Minibinder mutations against a copper amine oxidase-like N-terminal domain-containing protein

The target is a bacterial copper amine oxidase-like N-terminal domain-containing protein.

Target sequence: MFIMLRKFSTMMLTAALLTGSVAATAAFAQTSPAPAPAVQQKIKVQLNGKEFPFPQEIVTENGVAYVNASTLAIALGGSAAWDSTTKSLLVAKDNKYALRMYENQNFAYKNGKETSVANPPRPVTGAVLVPLVFIAQELGAKVEYDAKTLTYKLSIPINS

Starting binder: SMFDGMSEGDKQAFAQYVRKNVTEHSREKIKDQLKFYKDPMGFSAEDAARLFLFARGDDLTEEEKRIVEEVRRELSQ

This is the structural model for those sequences.
């Protein structure tokens, strides 16, 4: 009788990627004991007061929001590149900043000098994910988080 | 090599980045750029030159391409 209480499937599975200009209405729909629609829990980003969409849904792991590295770096005036040979991600800006991080490693090189990173880059199919707050700050953005709207607000001086 | 390990999309993004940040092709500027690509970006001297030529090769004279090769050899030592 008590085994009849089902918490593992309360909603229909819905799996869809973003197909338009609207951010991540698609979610990994799975059987879950928590009935939280992905749309109501979507993390959003604003850049200088404007909504900024990412190609992948922004996911949080252990309180850390992860985003597409190239998308974030380009938005903040830099670039990012993955090297599959060394399993490393380069993030660069303004010919003055270079950060090289390694998959599954807590060390990195910031302008050629070894440093520590708490959250290494995460290669996935079609992208490399990085911690939003850490990388945005490294590229010169101020980051504020509004928990009521699930919104990261990035502010950076316009560089050209 | 690191350059060969980059996706085409990453190469194109870095080419745009290089074009945005480099507007002159003097020997001094070429040397400063390739040095930065080598250290601290971590490219070999060869891959630094390949990235620069991928980004700017169509804009360079034959003399400027020769300068890129000279700088590459200097940085390989």
């Amino acid at each position: 009788m008590f085994i009849m209480l089902r918490k593992f499937s309360t909603m229909m599975l819905t799996a869809a990627l973003l197909t338009g200009s609207v951010a991540a209405t698609a979610a990994f729909a799975q059987t879950s004991p928590a009935p939280a629609p992905a749309v109501q829990q979507k993390i959003k980003v604003q850049l200088n007061g404007k909504e900024f969409p990412f190609p992948q849904e922004i996911v949080t792991e252990n309180g850390v929001a992860y985003v597409n590295a190239s998308t974030l770096a380009i938005a903040l005036g830099g670039s990012a590149a993955w090297d599959s040979t060394t399993k490393s991600l380069l993030v660069a800006k303004d010919n003055k900043y270079a950060l090289r991080m390694y998959e599954n490693q807590n060390f990195a090189y910031k302008n050629g000098k070894e440093t520590s990173v708490a959250n290494p880059p995460r290669p996935v199919t079609g992208a490399v994910l990085v911690p939003l707050v850490f990388i945005a700050q490294e590229l010169g953005a101020k980051v504020e988080y509004d928990a009521k709207t699930l919104t990261y607000k990035l502010s950076i001086p316009i560089n050209s | 090599s690191m350059f060969d390990g980059m996706s085409e999309g990453d190469k194109q993004a870095f080419a745009q980045y290089v074009r945005k940040n480099v507007t002159e092709h003097s020997r001094e500027k070429i040397k400063d750029q390739l040095k930065f690509y080598k250290d601290p970006m971590g490219f070999s001297a060869e891959d630094a030159a390949r990235l620069f030529l991928f980004a700017r090769g169509d804009d360079l004279t034959e003399e400027e391409k020769r300068i890129v090769e000279e700088v590459r050899r200097e940085l390989s030592q």

All structures and binding effects here are predicted by computation, not measured at the bench.

Step 1. G5->S adds a hydroxyl side chain to a binder loop, where the glycine only grazes target W82 and S84. The mutation is predicted to boost binding greatly and gives a new running best. S5 hydrogen-bonds to target D83, and binder M2 now reaches target L90. The serine probably helps pin down a flexible loop.

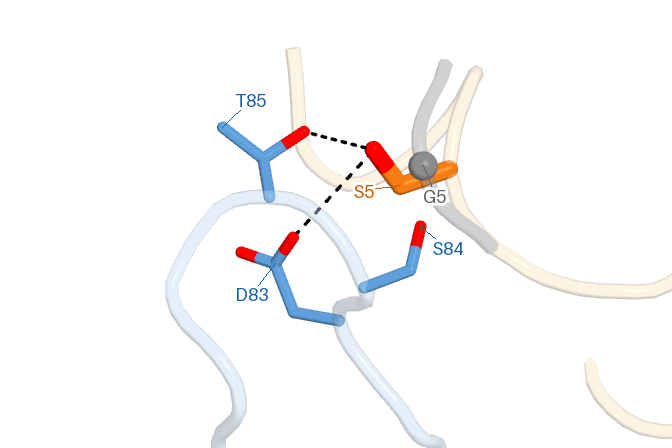
G5->S beside target D83, S84 and T85, with the old residue gray, the new one orange and the target blue. These views use one predicted model apiece and draw its polar contacts as dashes; the text counts only contacts that most of the models share.

Step 2. K20->T shortens a helix 1 side chain that hydrogen-bonds to the backbone of target G77. Predicted binding diminishes sharply, so K20 stays. The variant cannot be placed reliably on the target. Threonine likely lacks the reach for G77, and its beta branch suits a helix poorly.

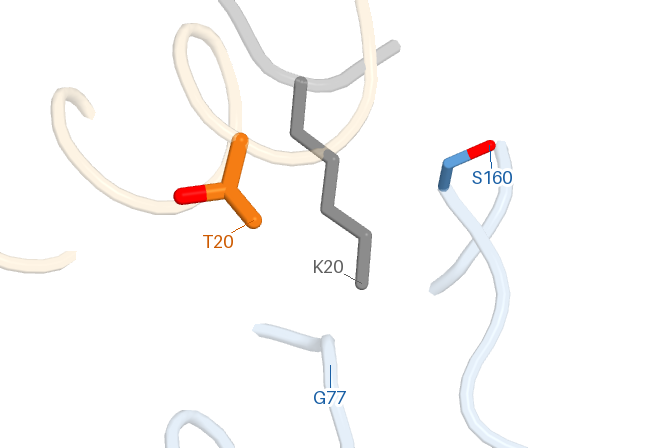
K20->T, with target G77 and S160.

Step 3. F14->Y adds a hydroxyl to a helix 1 ring lying against target S79, A80, A81, L90 and A92. This is predicted to diminish binding greatly and is not kept. No trustworthy complex emerges, possibly because this largely nonpolar strand surface offers the hydroxyl neither room nor a partner.

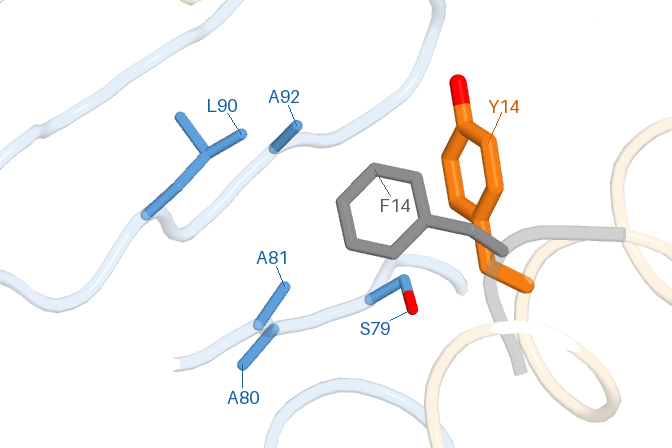
F14->Y laid onto the earlier pose, with target S79, A80, A81, L90 and A92.

Step 4. N21->E puts an acid in helix 1, where the asparagine lightly brushes target D94 and N95. The model has binding diminished, and N21 remains. E21 rests against D94, so repulsion between the carboxylates is the likely cost.

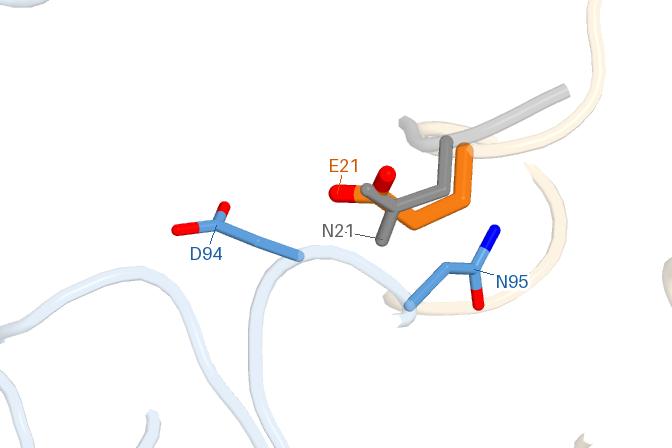
N21->E beside target D94 and N95.

Step 5. M6->F makes an aromatic of a loop residue resting on target A81. Predicted binding is essentially unchanged, and the running best keeps M6. The ring spreads over target A81, W82 and D83, but binder M2 leaves target L90; gain and loss may cancel.

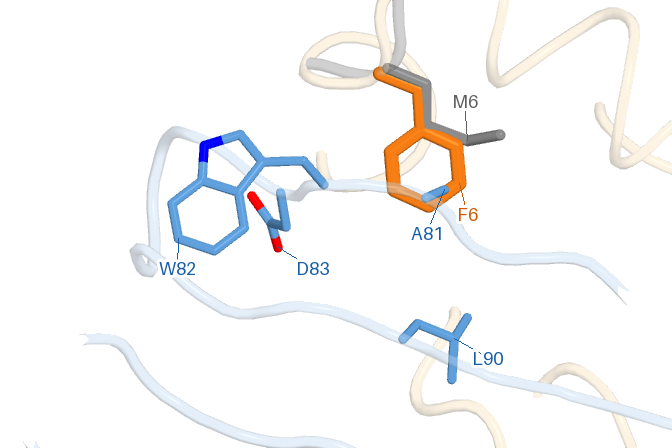
M6->F, with target A81, W82, D83 and L90.

Step 6. F14->M swaps the helix 1 ring covering target S79, A80, A81, L90 and A92 for a flexible thioether. It is predicted to boost binding and joins S5 in the running best. M14 touches only target S79, and binder Y17 loses its hydrogen bond to the target D94 backbone, so the contacts do not explain the gain. Perhaps a slim, nonpolar chain fits here more easily than either ring.

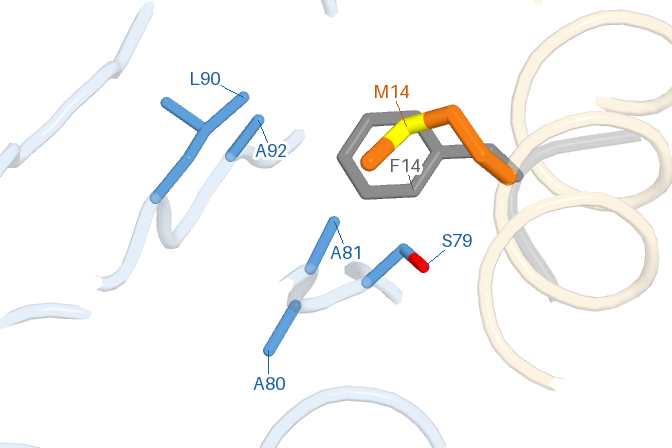
F14->M, with target S79, A80, A81, L90 and A92.

Step 7. D10->S trims a helix 1 aspartate that leans on target A81 and hydrogen-bonds to the backbone of target W82. Binding is predicted to diminish steeply, and D10 is retained. S10 makes no lasting contact, while binder M14 and M41 lose target S79 and A92 respectively. The aspartate seems to hold the wider interface in register.

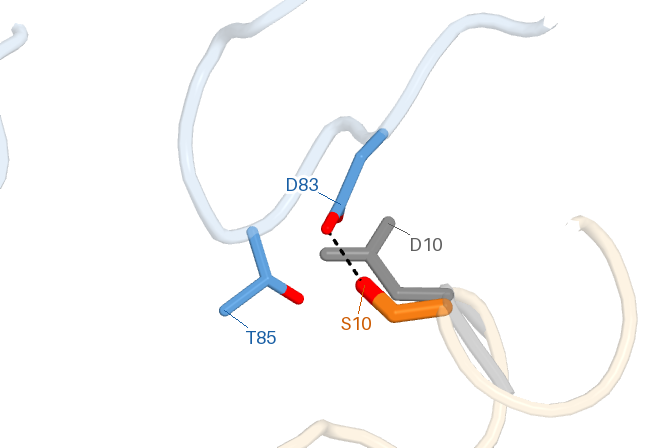
D10->S, with the old binder laid onto the new pose and target D83 and T85 drawn.

Step 8. S5->G removes the loop serine, which now lies against target D83 and hydrogen-bonds to D83, T85 and, through its backbone, S84. The reversal greatly diminishes predicted binding, so S5 stays. Glycine bonds only to S84; binder M2 loses target L90, and binder M14 shifts from target S79 to A81. Backbone bonding apparently cannot replace the hydroxyl.

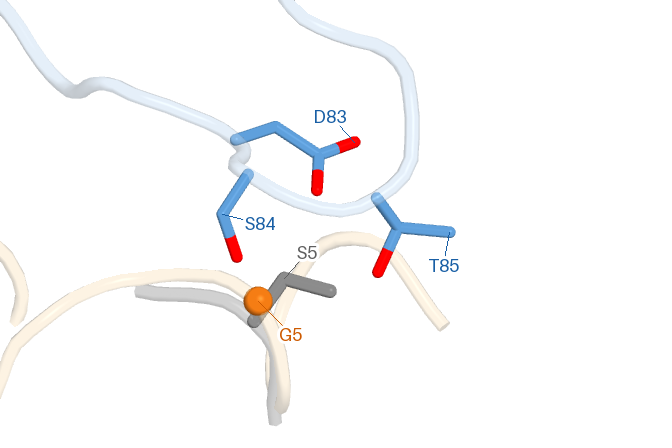
S5->G beside target D83, S84 and T85.

Step 9. F36->Q places an amide in helix 2, where the ring sits against target N95, K96 and Y97. Modelled binding diminishes severely, and the running best stands. The bound arrangement becomes uncertain. Glutamine probably cannot supply the broad nonpolar face that this patch seems to need.

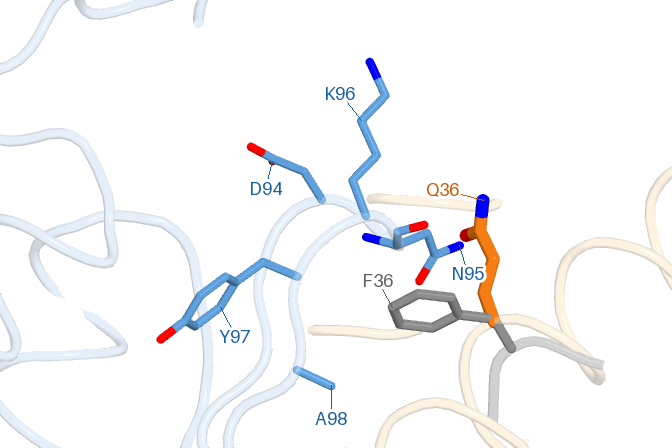
F36->Q laid onto the earlier pose, with target D94, N95, K96, Y97 and A98.

Step 10. M41->V alters a loop residue that contacts target L90 and A92 while its backbone hydrogen-bonds to target R100. The mutation is predicted to diminish binding heavily and is dropped. With no dependable complex to inspect, the likeliest reading is that valine, though hydrophobic, is too short and branched to take methionine's place.

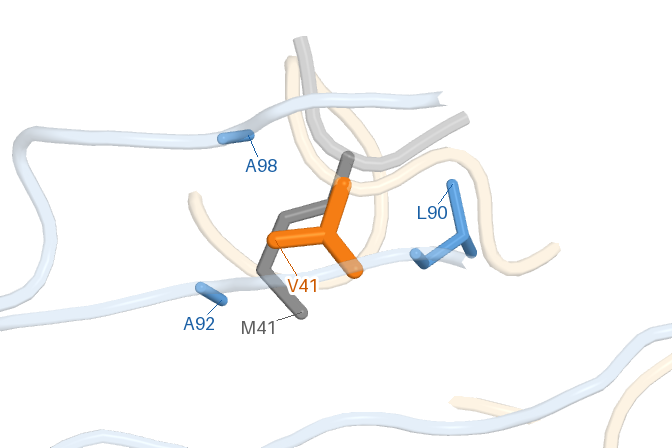
M41->V, with target L90, A92 and A98.

Step 11. Q33->A cuts back a helix 2 glutamine that hydrogen-bonds to target N95. Predicted binding gets a boost, and A33 enters the running best alongside S5 and M14. Alanine hardly reaches N95, but binder Y17 now settles against it. Binder K20 bonds to the target G77 backbone, and binder M14 trades target S79 for A81. A small, helix-favoring residue may let helix 1 seat better.

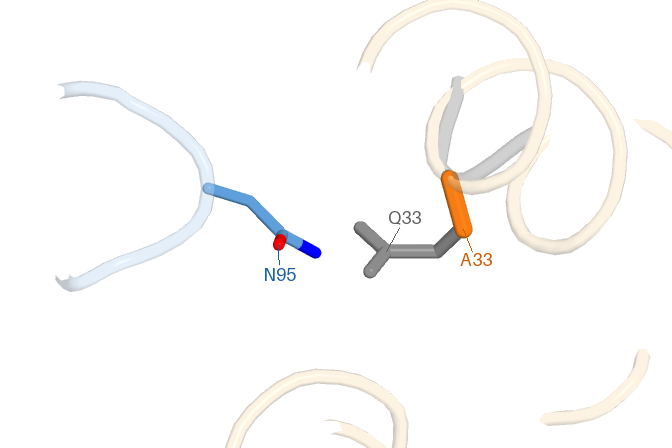
Q33->A beside target N95.

Step 12. M41->Q puts a polar chain of similar length at the loop position touching target L90 and A92, with its backbone bonded to target R100. It is predicted to diminish binding drastically, so M41 remains. No convincing placement is found. Taken with valine, this suggests the site needs both reach and hydrophobicity.

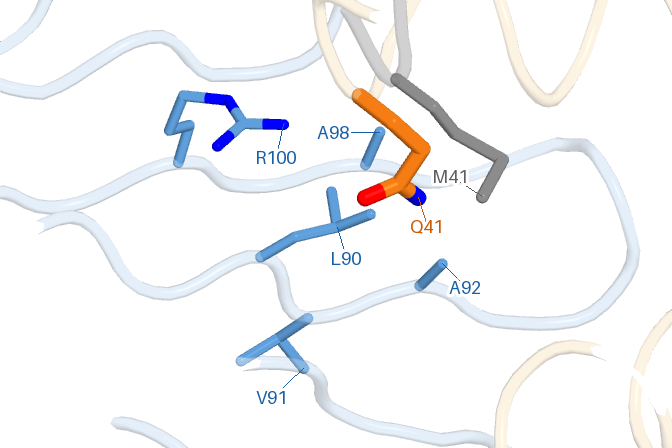
M41->Q laid onto the earlier pose, with target L90, V91, A92, A98 and R100.

Step 13. S76->A changes a helix 4 serine that has no persistent contact with the target. Computed binding holds about level, and the mutation is not carried forward. Alanine also stays clear of the target, which presumably explains the indifference.

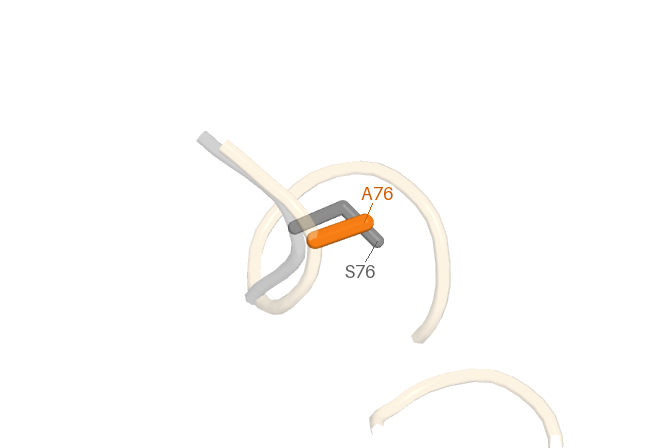
S76->A, with no target residue near enough to draw.

Step 14. P40->H replaces a loop proline nestled against target A98 and N111. The prediction is for diminished binding, and P40 stays. Histidine keeps only N111, and neighboring binder M41 loses target A92. Proline's rigidity probably shapes the loop so that M41 lies correctly.

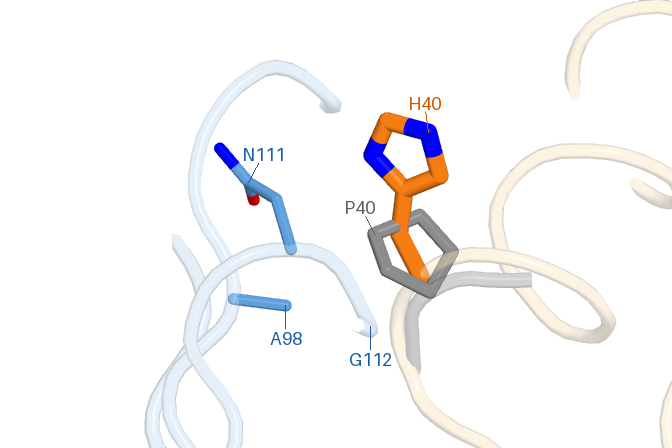
P40->H, with target A98, N111 and G112.

Step 15. M6->W brings an indole to the loop position over target A81. This is predicted to diminish binding, leaving the running best as it is. W6 still meets A81, but binder M2 loses target L90, and binder S5 loses its bonds to target S84 and T85. Phenylalanine spares those bonds, so tryptophan's extra bulk likely disturbs the loop.

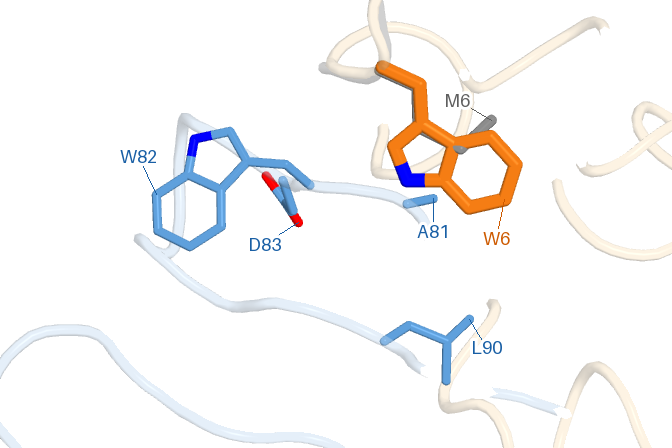
M6->W, with target A81, W82, D83 and L90.

Step 16. S5->G, now with A33 present, removes the loop serine bonded to target D83, S84 and T85. Predicted binding diminishes, though less steeply than in step 8, and S5 is kept. Glycine again bonds only to S84, through its backbone, which points to the value of the hydroxyl's links to D83 and T85.

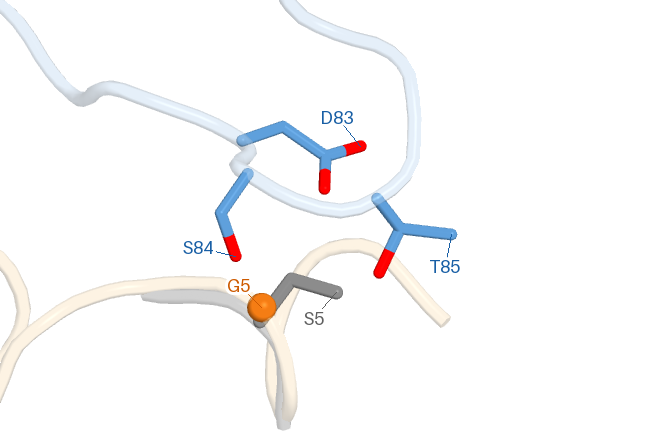
S5->G, with target D83, S84 and T85.

The best design overall carries G5->S/F14->M/Q33->A. Together these mutations are predicted to boost binding greatly over the start, and the interface is modelled with confidence.

Final binder: SMFDSMSEGDKQAMAQYVRKNVTEHSREKIKDALKFYKDPMGFSAEDAARLFLFARGDDLTEEEKRIVEEVRRELSQ

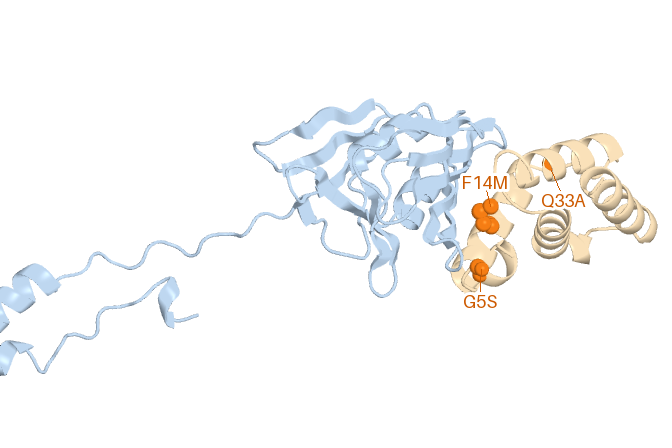
The whole final complex, with the target pale blue, the binder pale orange and the side chains that differ from the start as orange spheres.

The predictions favor a binder that covers the target's strands with nonpolar side chains and secures the edges with hydrogen bonds. Binder M2, M6 and M14 gather on target A81, while M2, M41 and F43 meet target L90. Methionine is preferred to either ring tried at 14, and to valine or glutamine at 41. Binder F36 supplies an aromatic face for target N95 through A98, with a rigid P40 nearby, and binder Y17 stretches from target G78 to N95, though no mutation tests it.

The favored polar anchors on the binder are a hydroxyl at 5 for target D83 and T85, an aspartate at 10 for the target W82 backbone, and a long lysine at 20 for the target G77 backbone. At 33, a small alanine does better than a hydrogen-bonding glutamine. The predictions argue against shortening those anchors, placing an acid beside target D94, putting tryptophan at binder position 6, or adding polarity at 14, 36, 40 or 41.